Nanobody mutants at a glutaredoxin interface

The target was glutaredoxin: MVEIIGSKYCLACRKLCETLDNRDIKYTFYDAFVPNERYVILQKIAEDEGYIAHPIAFYNGECLGEGVSVLSRIDKRLEEE

The starting binder was a nanobody: QVQLQESGGGLVQPGGSLRLSCAASGGSIINSVMSWVRQAPGEGREWVSSILAAEGVTFYADSVKGRFTIARDNVKNTLYLLMDSLKSDDTAVYYCAKLDFDPGSRSRQHWGQGTQVTVSS

Predicted complex (target, then binder):
């Protein structure tokens, strides 16, 4: 399961989501400005691993990192399974 | 550097009330998402409530809706949590968190040291 945290003001987050949509990759996006429990948990995981730049991506709860490089890491995880 | 200091915790009987405060320094809360997060012994952190400090828009976990009220004072740079109808399940350390945004879509989450709330008869 692919999960992404970011914000509505983040252009890179919009571009990532558009790319995932175009590839028919299922994901959930959590917006910092509509906070909920899942967002807070995922932000804490990323913070503990030193990631602070949106977008931050997760695969099955494991942080994949931040920024534009998360797309290739998502692709790699989907290929491995 | 942003610092957050929680206060107002203590021992209270079931059905009682407490008001928590979180004083922020080293940065204004007005452009932040401010949150309360709690952690009971032996458990993970549980989100309680958030407020968009500029707009005053509030969000609550289902477990606290109708009992807790989040508020802020942008002039005093302080976040509050008014807790009513307290239950033993509310026993936890309560943390204040401040989510900020830097240029380039960077986010920074700052945490306080926590304040203990104990609900016991």
């Amino acid at each position: 399961m692919v999960e992404i945290i970011g914000s509505k003001y983040c252009l890179a987050c919009r571009k990532l989501c558009e790319t995932l949509d175009n590839r028919d990759i299922k994901y959930t996006f959590y917006d910092a400005f509509v906070p909920n429990e899942r967002y807070v948990i995922l932000q804490k995981i990323a913070e503990d691993e030193g990631y602070i730049a949106h977008p931050i991506a997760f695969y099955n709860g494991e942080c994949l990192g931040e920024g534009v490089s998360v797309l290739s890491r998502i692709d790699k995880r989907l290929e491995e399974e | 550097q942003v610092q957050l200091q929680e206060s107002g915790g203590g021992l209270v009987q079931p059905g009682g009330s407490l008001r928590l405060s979180c004083a922020a320094s080293g940065g204004s809360i007005i452009n932040s998402v401010m949150s309360w997060v709690r952690q009971a012994p032996g458990e993970g952190r549980e989100w309680v409530s958030s407020i968009l400090a500029a707009e005053g828009v509030t969000f609550y976990a289902d477990s606290v809706k109708g009992r807790f009220t989040i508020a802020r004072d942008n002039v005093k740079n302080t976040l509050y949590l008014l807790m009513d109808s307290l239950k033993s399940d509310d026993t936890a350390v309560y943390y204040c968190a401040k989510l900020d945004f830097d240029p380039g879509s960077r986010s920074r989450q700052h945490w306080g040291q926590g304040t203990q709330v104990t609900v016991s008869s």

The site comprised a target helix running through Glu37 to Glu47 and loops around Tyr9 and Cys10, Ala32 to Asn36, and Ile52 to His54. The binder's CDR1 and CDR2 gathered around target Phe33 to Pro35, its framework lay against the helix, and CDR3 reached across the helix and loops. Numbering is sequential along each chain. All structures and binding outcomes here were computer predictions, with nothing measured.

The p.Phe59Ser + p.Phe101His mutant was predicted to be less able to bind than the starting template. In the template, CDR2 Phe59 lay on target Val34 and Pro35, and CDR3 Phe101 on target Ala32 and Phe33. The mutant could not be placed reliably, perhaps because polar replacements suited this nonpolar patch poorly.

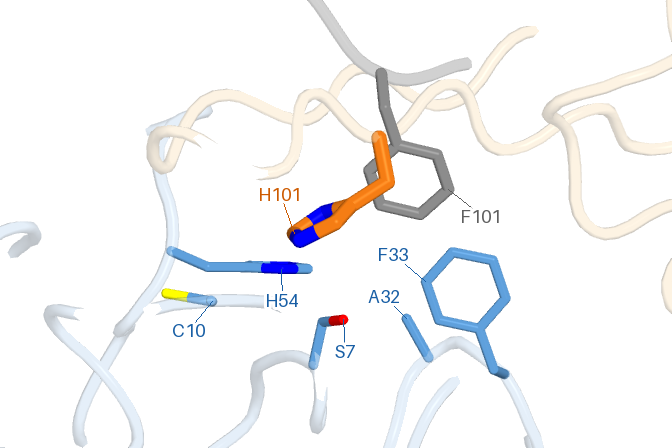
The p.Phe101His site, with the old side chain gray, the new one orange, and target residues including Ala32, Phe33 and His54 blue. These views use one predicted model apiece and draw its polar contacts as dashes; the text goes by what most predictions agree on, which may be fewer bonds.

Under p.Gln109Phe, interaction was expected to be disfavoured. CDR3 Gln109 had rested against target Glu47. The ring removed the side chain's ability to hydrogen-bond, but without a dependable structure the cause remained unclear.

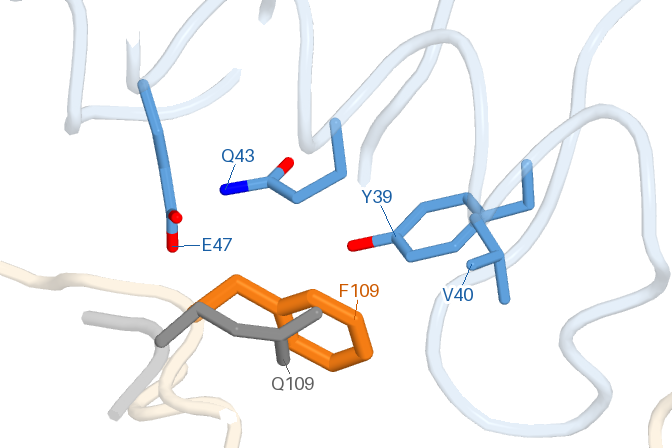
The p.Gln109Phe site with target Val40, Gln43 and Glu47.

Predicted affinity after p.Leu99Met + p.Ser105Trp was reduced. In CDR3, Leu99 had touched target Tyr39, while Ser105 met target Cys10 and paired its backbone with that of His54. No clear binding mode emerged, and either methionine's flexibility or tryptophan's bulk might have been responsible.

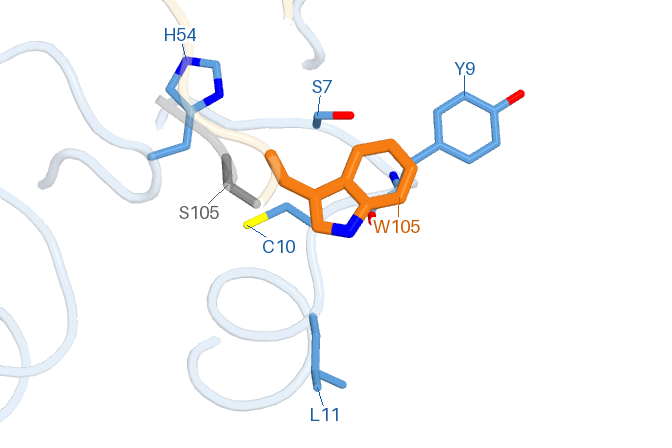
The p.Ser105Trp site with target Tyr9, Cys10 and His54.

The p.Ile30Arg + p.Ser105Phe mutant was predicted to be far better able to bind, and became the template. Neither residue at CDR1 position 30 made a lasting target contact. Binder Phe105 kept the serine's contacts and also reached target Tyr9. Burying a ring against that tyrosine seemed the likelier source of the gain, although this pair alone could not establish it.

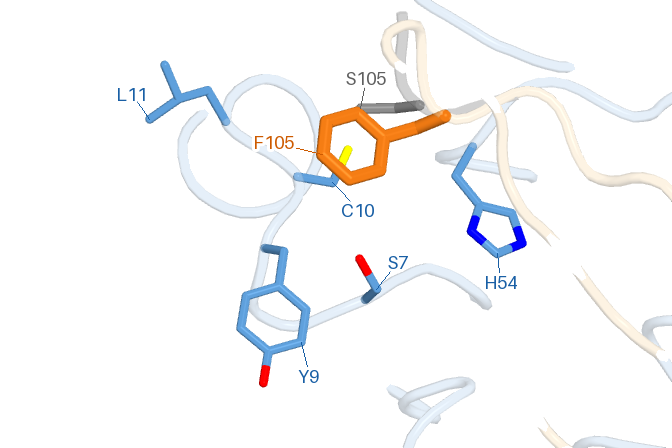
The p.Ser105Phe site with target Tyr9, Cys10 and His54.

Under p.Phe101Ile, the modelled interaction was favoured, and the mutation was kept. Binder Phe101 had contacted target Ala32, Phe33 and His54 in this template. Isoleucine retained Phe33 and His54, while binder Gln109 eased away from target Glu47. A smaller, branched hydrophobe may have fitted more comfortably, but the contacts alone did not explain the gain.

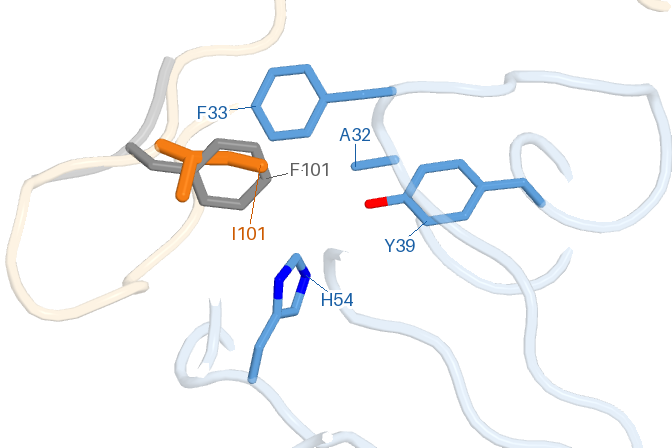
The p.Phe101Ile site with target Ala32, Phe33 and His54.

Computed affinity after the reversion p.Arg30Ile was essentially unchanged, so the template kept Arg30. Again, neither side chain engaged the target steadily. This pointed to binder Phe105 as the source of the earlier large gain.

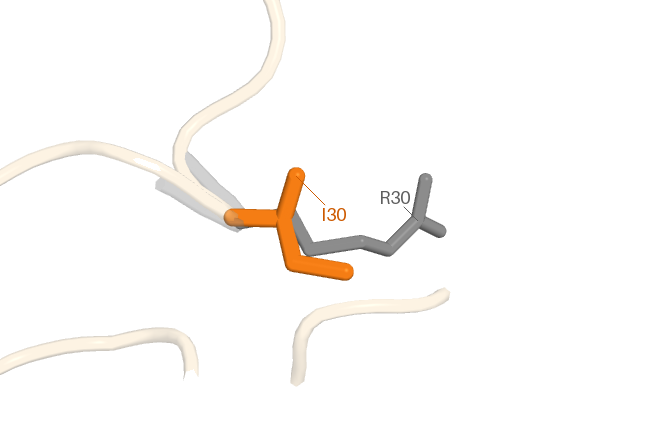
The p.Arg30Ile site, with no target residue near enough to draw.

The p.Phe105Ile + p.Arg106Asn mutant was predicted to be much less able to bind. It removed the ring lying on target Tyr9 and Cys10, along with the arginine lying on target Ile52 and Ala53. Arginine's long aliphatic stem can cover nonpolar surface that asparagine probably could not, though the mutant gave no trustworthy complex to inspect.

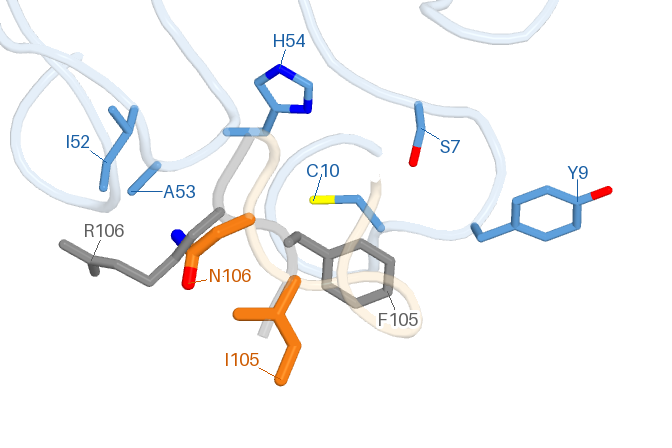
The p.Phe105Ile + p.Arg106Asn mutant laid onto the template's pose, with target Tyr9, Cys10, Ile52 and Ala53.

Under p.Phe105Tyr + p.Arg106Met, interaction was expected to be strongly disfavoured. These gentler changes faced the same target loops, yet also left the binding mode unresolved. The added hydroxyl may have been unwelcome near target Tyr9 and Cys10, or the arginine may have contributed more than its stem.

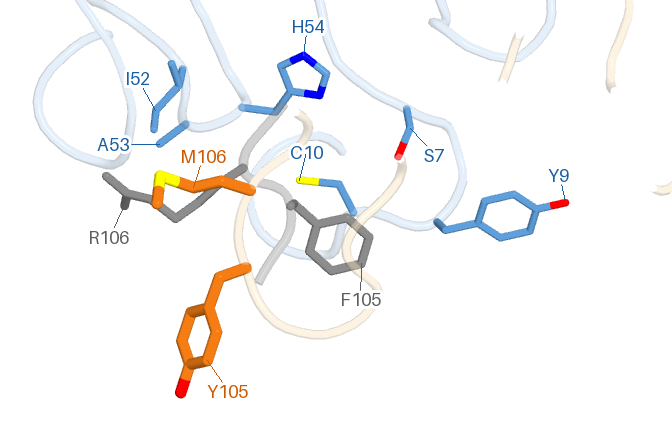
The p.Phe105Tyr + p.Arg106Met mutant laid onto the template's pose, with target Tyr9, Cys10, Ile52 and Ala53.

Predicted affinity after p.Val33Ala + p.Phe59Leu fell sharply. Binder Val33, in CDR1, had sat against target Phe33, and binder Phe59 against target Val34 and Pro35. The mutant found no convincing orientation. Both replacements were nonpolar but smaller, suggesting that this patch needed volume or shape as well as hydrophobicity.

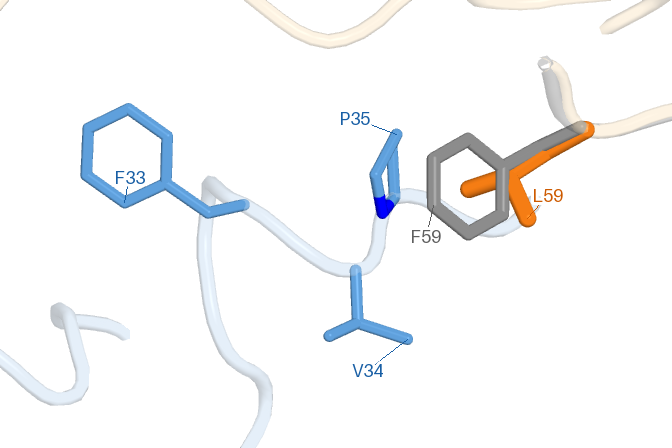
The p.Phe59Leu mutation laid onto the template's pose, with target Phe33, Val34 and Pro35.

The p.Phe105Leu + p.Gln109Asn mutant was modelled as far less able to bind. Binder Leu105 preserved the backbone hydrogen bond to target His54 but lost the packing against Tyr9 and Cys10. Binder Asn109 gained a hydrogen bond to target Glu47, and binder Ile101 picked up target Ala32. Losing the ring's contacts plausibly outweighed these additions.

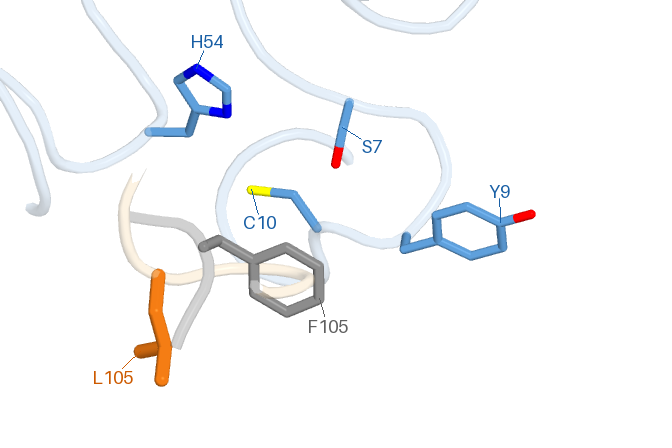
The p.Phe105Leu site with target Tyr9, Cys10 and His54.

Under p.Gln109His, the predicted interaction was largely unaffected, and the template stood. Where glutamine had only grazed target Gln43 and Glu47, histidine settled against both and hydrogen-bonded to Glu47. Binder Ser107 also gained hydrogen bonds to target Gln43 and His54. Such polar contacts may merely have repaid the cost of displacing water.

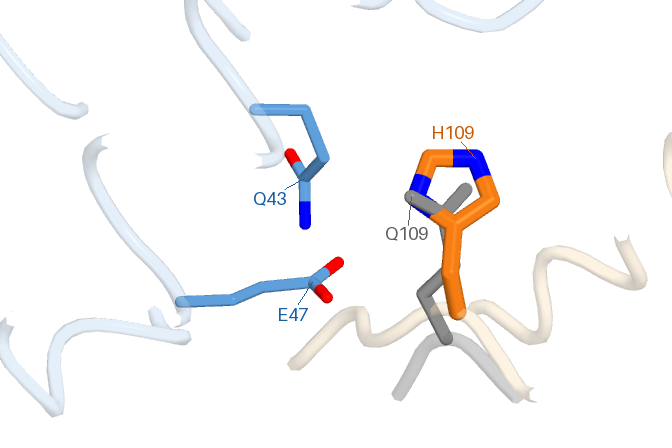
The p.Gln109His site with target Gln43 and Glu47.

Computed affinity after p.Ser50Thr + p.Ser107Asp was greatly reduced. CDR2 Ser50 had abutted target Pro35, and CDR3 Ser107 had hydrogen-bonded to target Gln43 and the Ile52 backbone. The mutant's placement was uncertain. A partly buried carboxylate at 107 could have been costly, as could crowding by the extra methyl at 50.

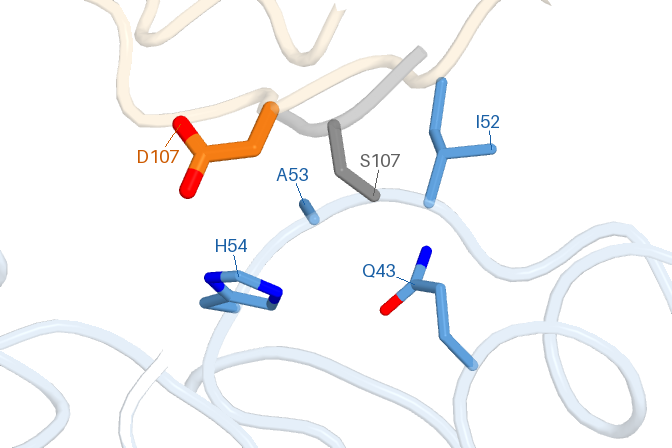
The p.Ser107Asp site with target Gln43, Ile52 and His54.

The p.Ser107Ala + p.Gln109Phe mutant was predicted to be better able to bind, and became the template. Binder Ala107 gave up the hydroxyl's hydrogen bonds, but its backbone bonded to target Gln43 and Ile52, and it nestled against His54. Binder Phe109 lay on target Val40 and Gln43, with a backbone hydrogen bond to Glu47. Since p.Gln109Phe alone had hurt the starting design, either its value depended on the surrounding mutations or alanine supplied the gain.

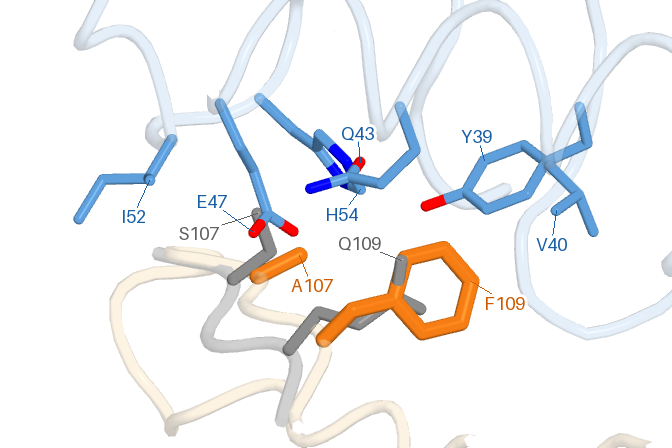
The p.Ser107Ala + p.Gln109Phe sites with target Val40, Gln43, Glu47, Ile52 and His54.

Under p.Arg106Phe + p.Arg108Tyr, interaction was expected to be heavily disfavoured. Both CDR3 arginines had leaned on target Ile52, and binder Arg106 also on target Ala53. No reliable complex resulted. Rigid rings may have fitted less well than flexible chains, or the lost positive charge may have mattered.

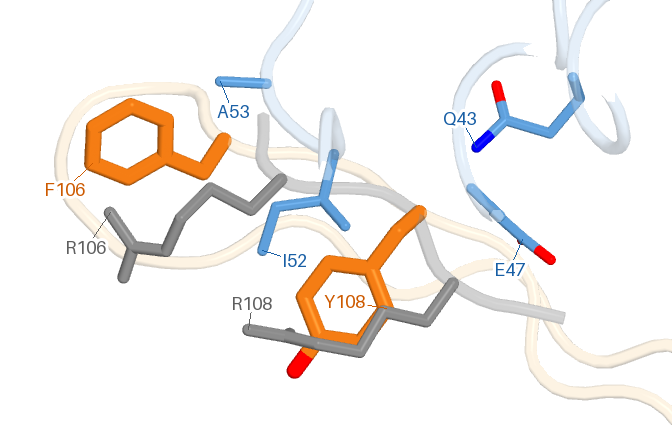
The p.Arg106Phe + p.Arg108Tyr sites with target Glu47, Ile52 and Ala53.

Predicted affinity after p.Phe105Arg + p.Ala107Val dropped steeply. Binder Arg105 held on to target Cys10 and His54 but lost Tyr9, while binder Val107 lost the backbone bond to target Gln43. Binder Leu99, Arg106 and Phe109 also lost contacts with target Gln43, Ala53 and Glu47, respectively. This suggested that CDR3 had shifted, perhaps to accommodate the branched valine.

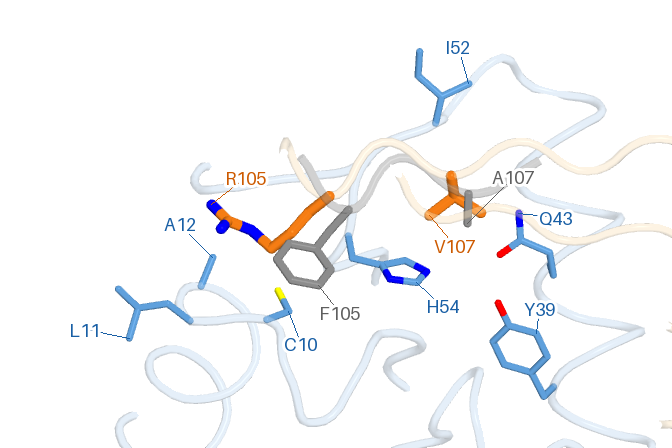
The p.Phe105Arg + p.Ala107Val sites with target Cys10, Gln43, Ile52 and His54.

The p.Val33Ile + p.Val57Lys mutant was predicted to be about as able to bind as the template, and was not kept. Binder Ile33 stayed on target Phe33 and exchanged Pro35 for Ala32, apparently an even trade. CDR2 position 57 made no persistent target contact with either side chain.

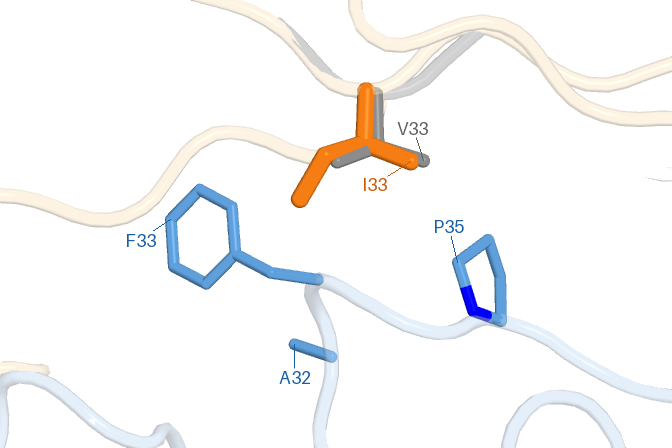
The binder's p.Val33Ile site with target Ala32, Phe33 and Pro35.

The best design overall carried p.Ile30Arg + p.Phe101Ile + p.Ser105Phe + p.Ser107Ala + p.Gln109Phe. Its interface was confidently modelled, and its predicted binding was far better than the start's.

Its sequence was: QVQLQESGGGLVQPGGSLRLSCAASGGSIRNSVMSWVRQAPGEGREWVSSILAAEGVTFYADSVKGRFTIARDNVKNTLYLLMDSLKSDDTAVYYCAKLDIDPGFRARFHWGQGTQVTVSS

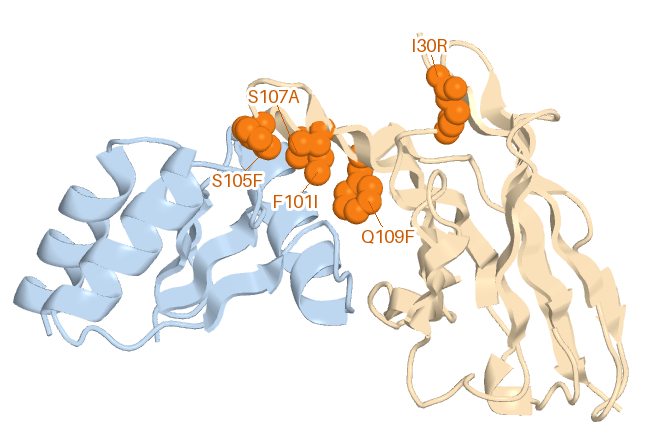
The whole final complex, with the target pale blue, the binder pale orange, and side chains that differ from the start as orange spheres.

The predictions favoured a CDR3 that paired its backbone with target Ile52 and His54 and surrounded those bonds with well-fitted packing. The clearest preference was for binder Phe105 against target Tyr9 and Cys10. Isoleucine was preferred to phenylalanine at binder position 101, beside target Phe33, and a small Ala107 worked together with an aromatic Phe109 on the target helix. Binder Arg106 and Arg108 covered target Ile52, while nonpolar binder Val33, Leu52 and Phe59 covered target Phe33 to Pro35. Binder positions 30 and 57 seemed to matter little.

The predictions argued against replacing binder Phe105 or those arginines, shrinking the side chains at 33 and 59, and putting charge or branching at 107, although these warnings all came from paired mutations. Extra hydrogen bonds to target Glu47 brought no predicted benefit by themselves.